Tuning a nanobody against a Lachnospiraceae DUF4258 protein

The surface this nanobody covered had two parts: a helix near the target's N-terminus, with greasy side chains flanked by charged ones, and a neighboring patch of mostly polar beta strands. The target was a DUF4258 domain-containing protein from Lachnospiraceae.

Target sequence: MEIVDLIVGRLHETIRNGEIGLDYTFDCNREKNKSFDREYNLSISKKEEILLKLEREHYVKSEESMNKEHINDTVHIFKINEKLMPRYDELADYRLVCIYIKVTWPEGKEPMFIISFHEDEEI

Starting nanobody: QVQLQESGGGLVQPGGSLRLSCAASGSNIRLPIMGWYRQAPGKQRELVAAIDGSGYTAYADSVKGRFTISRDNAKNTVYLQMNSLKPEDTAVYYCTALAVGETELYWGQGTQVTVSS

Co-folded model of the target and the binder:
């Protein structure tokens, strides 16, 4: 067990033992999140499955929130590679996609907010 | 840069209690995670307990129910309350912190805890 595993462990506990809308929620207002869901036909359950695959090696860093009203909020950034089937290309095989994931516990409390869940712009 | 200053180590009898403190100092410090590692002679260093800025905690199985980690965010200080101490808790205890924007841990110099029968 390493110190970063505290972040991963909390994330896993929240998903496994929590209820969407109560203990965690996805930011549905970001266009990058919406377009990513459409491009790969991602269900909530698929995104939960991917979140449960996060481990220490996927952790990138923690940053301060850019939201001035929540200056004590810390965001945690992960990147994970997944094979995903593009929705609109019937002839395409699975693509290896690097997913950028950003989560926070606003004011340190539930619900955990998945701010970002979309393709990373860097390979 | 972050400096970590540990205090509170010492000699205690089995079944006794000890409280470790670790104060962080430095410019512009934000410490999303603080924690304690320990290293006993001839063993690998192991995580004992960790705490985030909201007070969410994790513990090694060997110390659950006996040790309590806490922090004072205003003082950038982390504490380890160690109860029901056993000889196998004898080790050098290291304070650690992960700062915003960093991927490497900051480490204290360590404080000796000895539980003698």

Structures and binding changes alike came from computer predictions of each variant's interface, not from measurements. Each round mutated the parent, meaning the best design up to then. Nanobody numbering is sequential, not an antibody scheme.

Round 1. R30H in CDR1 and Y56Q in CDR2 were together predicted to diminish binding sharply. Arg30 had formed a salt bridge with target Glu64 and a hydrogen bond to target Thr74. Tyr56 had rested against the helix's Leu6 and Arg10 while hydrogen-bonding to its Glu13. The variant could not be placed reliably, so losing the charge, the ring or both may have been responsible.

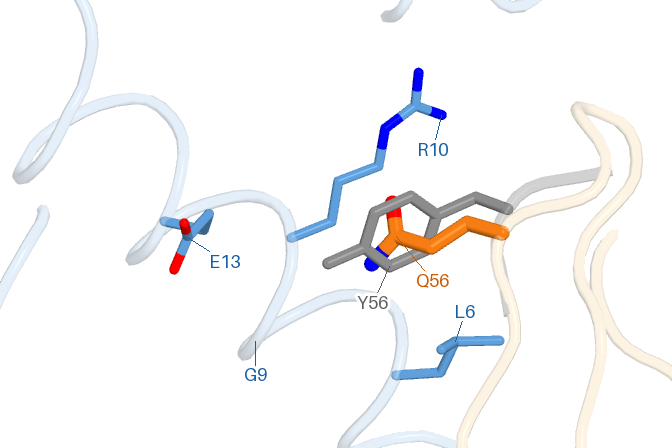
Y56Q near target Leu6, Gly9, Arg10 and Glu13, with the old side chain gray, the new one orange and target residues blue. Throughout, dashed lines are the polar contacts of just the one model drawn; the discussion ignores those that don't recur across predictions.

Round 2. With A50L in CDR2, predicted affinity was far lower. Ala50 had sat against target Ile3 and Leu6, and the variant had no dependable binding mode. Leucine matches that greasy chemistry, so the likely problem was lack of room.

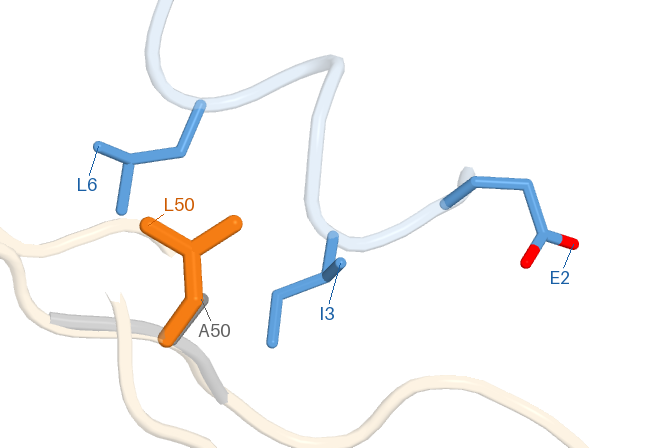
A50L, overlaid on the parent's pose, near target Glu2, Ile3 and Leu6.

Round 3. S54D in CDR2 was predicted to be beneficial. Ser54 had hydrogen-bonded to target Arg10 and touched target Gly108. Asp54 instead formed a salt bridge with Arg10, joining the one from the nanobody's Asp52, and Tyr56 gained packing against target Glu13. A second acid plausibly suited the arginine's positive charge. This variant became the parent.

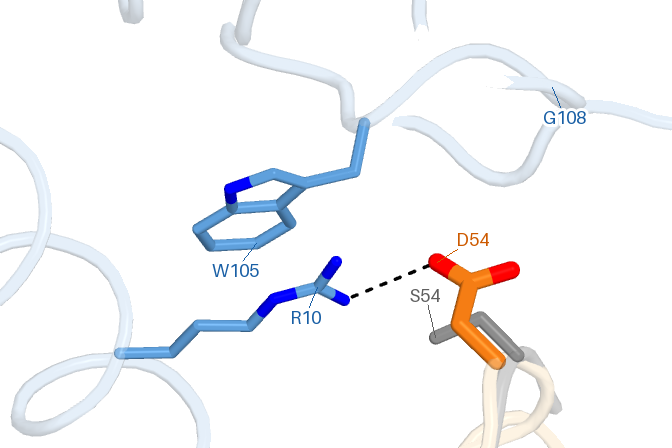
S54D near target Arg10, Trp105 and Gly108.

Round 4. R30K in CDR1 and G101N in CDR3 were predicted to stabilize the complex. Lys30 gave up the salt bridge to target Glu64 and hydrogen-bonded to target Thr74 and the backbone of target Asn72. Asn101 kept glycine's backbone-to-backbone hydrogen bond with target Ser62. Neither mutation could be credited alone, and both were carried forward.

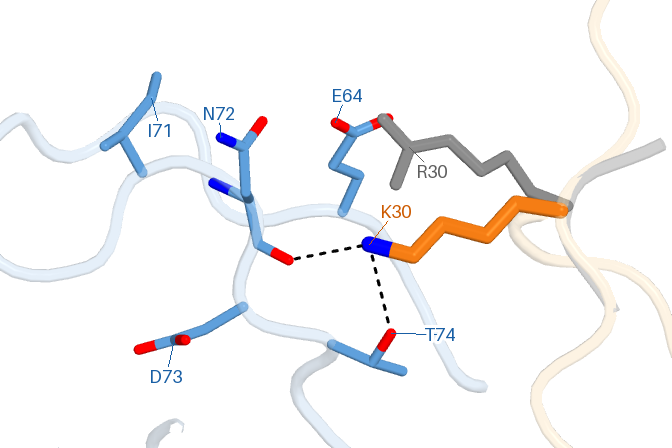
R30K near target Glu64, Ile71, Asn72, Asp73 and Thr74.

Round 5. D54T was predicted to be neutral. Thr54 replaced the salt bridge to target Arg10 with a hydrogen bond, while Asp52 lost its contact with target Leu6 and Lys30 its bond to target Thr74. Charge at position 54 therefore looked optional, since a small polar group could also engage the arginine. Asp54 stayed.

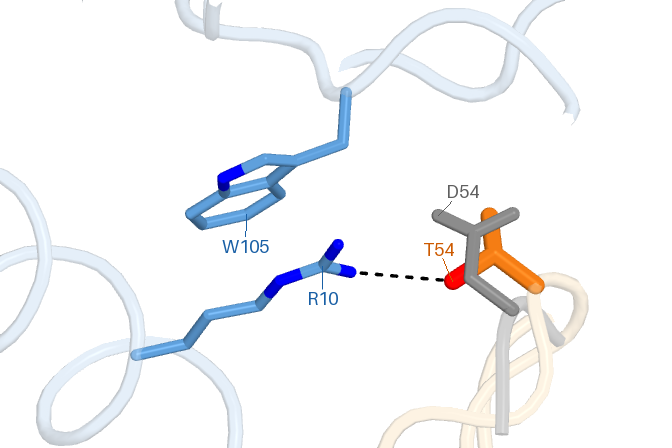
D54T near target Arg10 and Trp105.

Round 6. I29T in CDR1 and L105P in CDR3 left predicted affinity about the same. Position 29 had no consistent target contact either way. Pro105 only grazed target Ile3, which leucine had leaned on, but the nanobody's Thr96 picked up contact there, perhaps compensating. Asp54 reached target Gly108, and Lys30 lost its hydrogen bonds. The parent was kept.

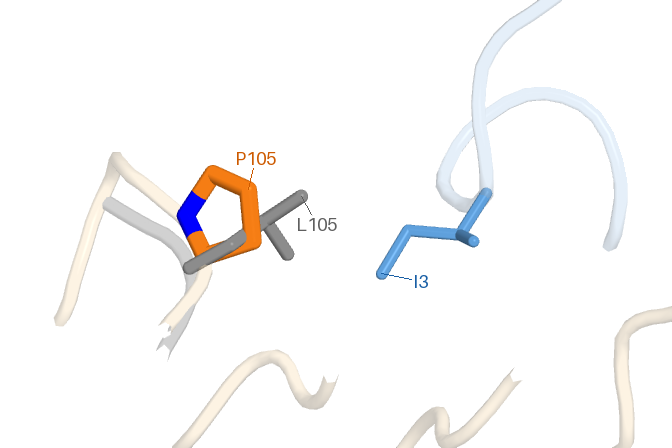
L105P near target Ile3.

Round 7. On its own, I29T was predicted to be harmless, though it was not adopted. Neither isoleucine nor threonine held steady contact with the target. Lys30 again lost its bond to target Thr74, which suggested that bond was worth little.

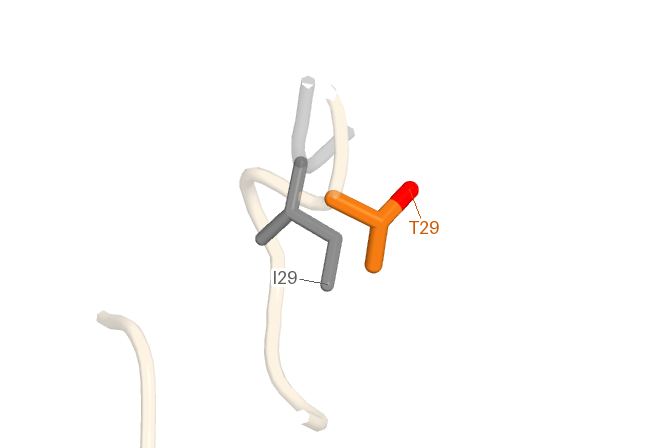
I29T, with no target residue close enough to draw.

Round 8. Combining N28S in CDR1, D54S and A58L in CDR2, and L105P made no appreciable difference to predicted binding. Ala58 had merely brushed target Leu6, whereas the longer Leu58 reached target Met1, Asp5 and Leu6. Meanwhile Ser54 traded the salt bridge with target Arg10 for a hydrogen bond, Pro105 let go of target Ile3, and position 28 stayed off the interface. Gains and losses may have cancelled, and the parent stood.

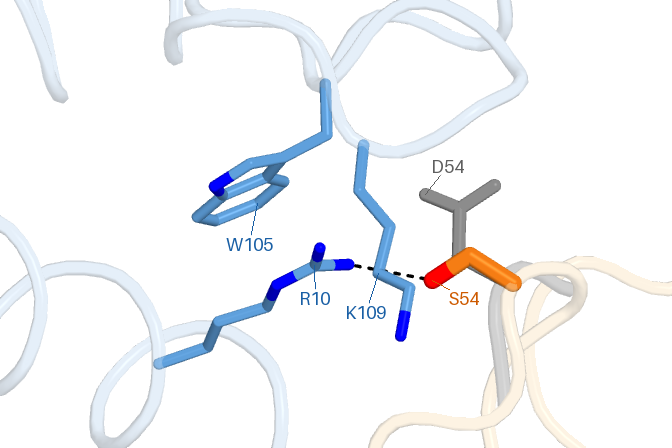
D54S near target Arg10, Trp105 and Lys109.

Round 9. Y56V with N101S was predicted to be deleterious. Val56 still touched target Leu6 and Arg10 but lost tyrosine's packing and hydrogen bond with target Glu13, and Ala50 slipped off Leu6. Ser101 preserved the backbone bond to target Ser62. The short, nonpolar valine was the likelier cause, although it was not tested alone.

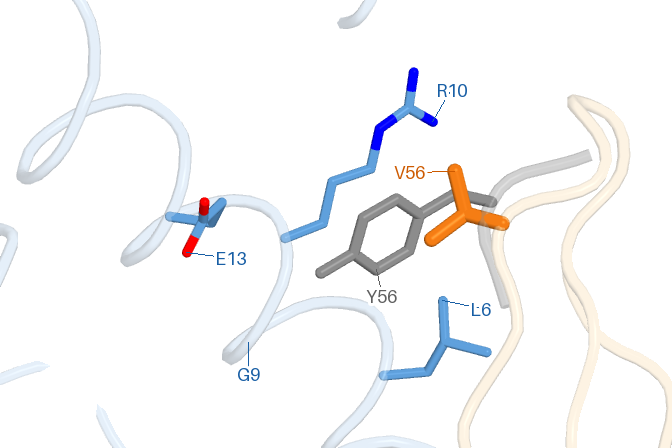
Y56V near target Leu6, Gly9, Arg10 and Glu13.

Round 10. Predicted affinity was lower with T96I, at the base of CDR3. Isoleucine pressed against target Ile3, which threonine had only skimmed, but framework residues Tyr37 and Leu47 lost their own packing there. The added bulk seemed to displace existing contacts around an already well-surrounded side chain.

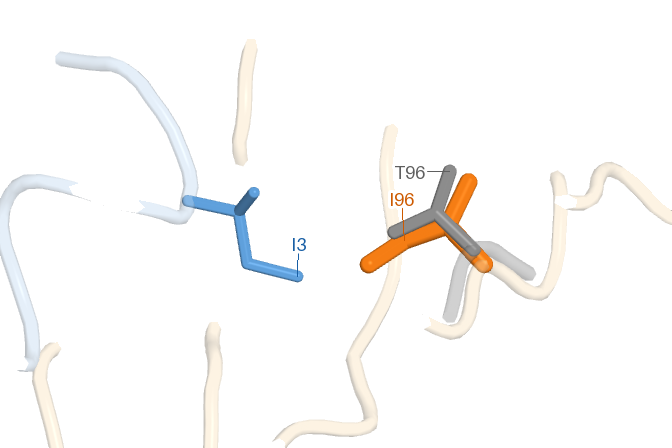
T96I near target Ile3.

Round 11. I51P and D52L in CDR2, with T96N and E102L in CDR3, were predicted to destabilize the complex severely. No trustworthy pose emerged. Asp52 had touched target Leu6 and formed a salt bridge with target Arg10, which leucine cannot do, and proline may have distorted the adjoining backbone. Ile51, Thr96 and Glu102 had made only glancing contacts, with target Leu6, Ile3 and Lys61 respectively. The blame could not be divided.

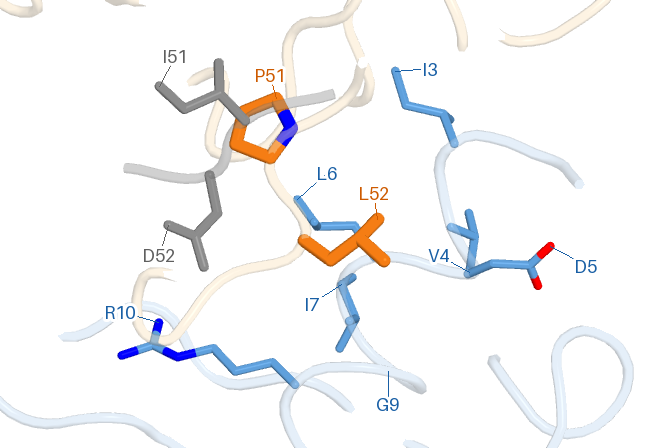
D52L and I51P, overlaid on the parent's pose, near target Ile3 through Ile7, Gly9 and Arg10.

Round 12. L105P alone was predicted to be neutral and was not kept. As in round 6, proline mostly withdrew from target Ile3, Thr96 filled in, and Asp54 reached target Gly108. Lys30 lost its hydrogen bonds and Pro32 its contact with target Thr74. Leucine's packing at position 105 appeared dispensable.

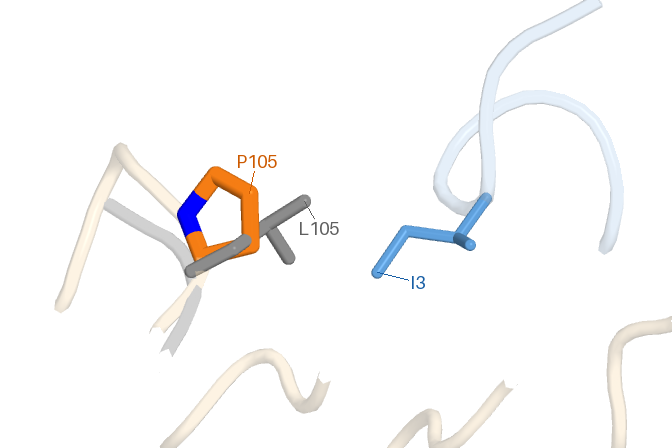
L105P near target Ile3.

Round 13. A50Q, I51M and Y56L in CDR2, plus L98F in CDR3, were predicted to be very harmful. The variant's placement was uncertain. Ala50 had contacted target Leu6, Ile51 had skimmed it, and Leu98 had rested on target Tyr59. Enlarging position 50 echoed round 2, and leucine could not supply Tyr56's hydrogen bond to target Glu13, but neither explanation was isolated.

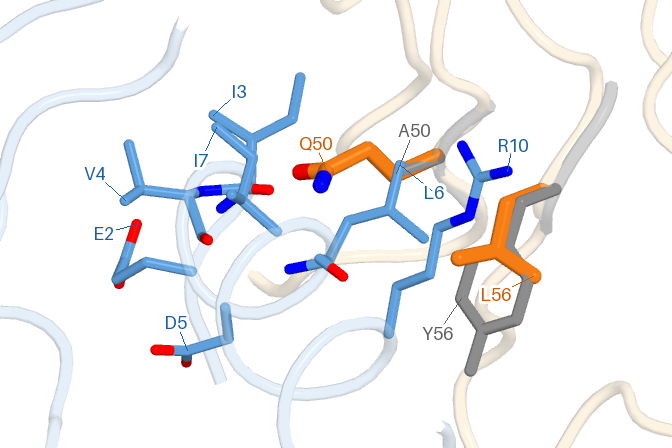
Y56L and A50Q, overlaid on the parent's pose, near target Glu2 through Ile7 and Arg10.

Round 14. P32K in CDR1 was predicted to diminish binding greatly. Pro32 had lain against target Thr74, while Lys32 touched and hydrogen-bonded to target Ser62. Val100 gained contact with target Glu64, but Lys30 lost Thr74 and Ala50 lost Leu6 on the target. These shifts hardly explained so large a drop; proline's rigidity may have been holding the loop in shape.

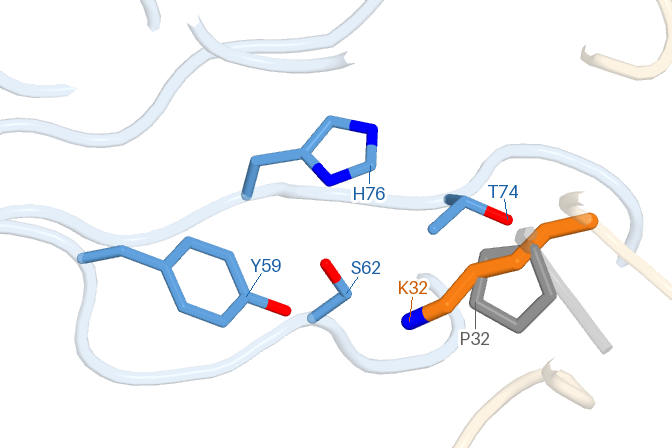
P32K near target Tyr59, Ser62, Thr74 and His76.

Round 15. After N28G in CDR1, predicted affinity was essentially unchanged. Neither residue engaged the target consistently, and only Lys30's fragile bond to target Thr74 disappeared. The parent kept Asn28.

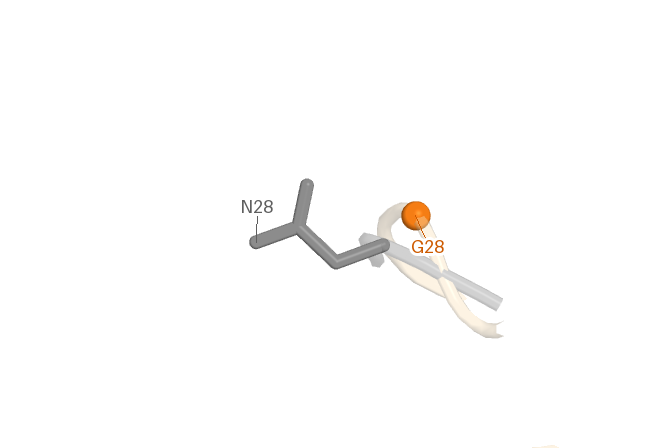
N28G, with no target residue close enough to draw.

Round 16. I33H in CDR1, Y56G, and L98R and L105Y in CDR3 gave much lower predicted affinity. The complex could not be modelled with confidence. Ile33 had nestled against target Ile3 and Ile7, Leu98 against target Tyr59, and Leu105 against Ile3. Putting polar or charged groups at these greasy contacts while deleting Tyr56's ring probably hurt, though the individual costs were unknown.

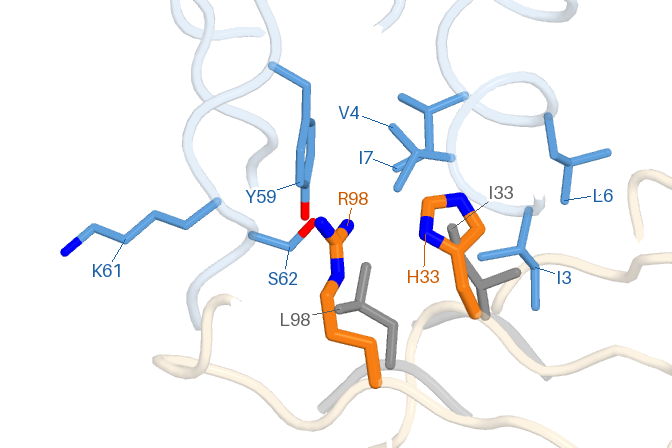
I33H and L98R, overlaid on the parent's pose, near target Ile3, Val4, Leu6, Ile7, Tyr59, Lys61 and Ser62.

Round 17. I29T, I33V, A58L and L105P were together predicted to boost binding. The smaller Val33 kept target Ile3 and Ile7 and added Leu6, and Leu58 again spanned target Met1, Asp5 and Leu6. Thr29 and Pro105 had no steady contacts. Since those two had been predicted to be neutral, better helix packing by Val33, Leu58 or both was the likely source. All four were kept.

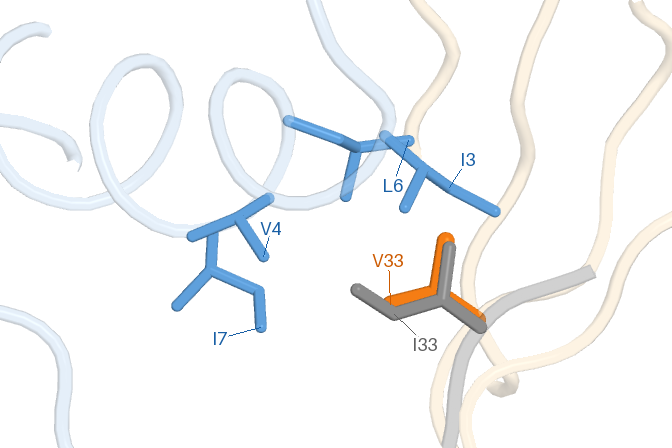
I33V near target Ile3, Val4, Leu6 and Ile7.

That variant was the best overall, carrying I29T, R30K, I33V, S54D, A58L, G101N and L105P. Its interface was modelled confidently, and its predicted affinity was far higher than the starting nanobody's.

Final nanobody: QVQLQESGGGLVQPGGSLRLSCAASGSNTKLPVMGWYRQAPGKQRELVAAIDGDGYTLYADSVKGRFTISRDNAKNTVYLQMNSLKPEDTAVYYCTALAVNETEPYWGQGTQVTVSS

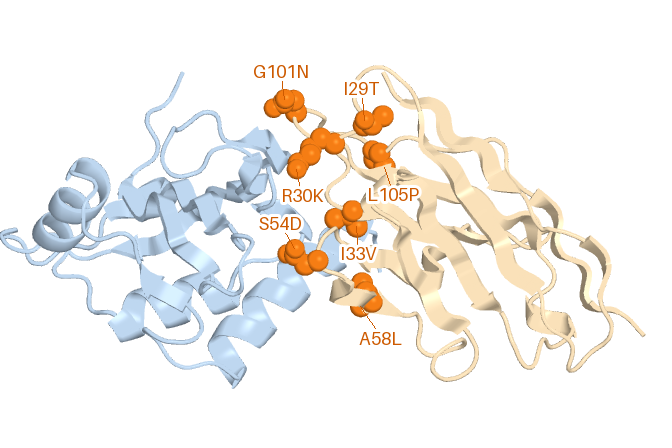
The final complex, with the target pale blue, the nanobody pale orange and side chains that differ from the start as orange spheres.

The predictions favored a close, uncrowded hydrophobic fit over the target's Ile3, Leu6 and Ile7. In the final design that meant a compact aliphatic residue at nanobody position 33, alanine at 50, and leucines at 58 and 98, the latter now against target Ile3 and Val4. Framework Tyr37 and Leu47 held the target's N-terminal end.

Farther along the helix, the predictions favored Asp52 and an acidic or small polar residue at 54 facing target Arg10, with Tyr56 reaching target Glu13. On the strands, they favored Pro32 and retained a backbone hydrogen bond from position 101 to target Ser62. Positions 28, 29 and 105 tolerated change. The clearest things to avoid were extra bulk at 50 or 96 and lysine at 32, and every variant lacking Tyr56 also had lower predicted affinity.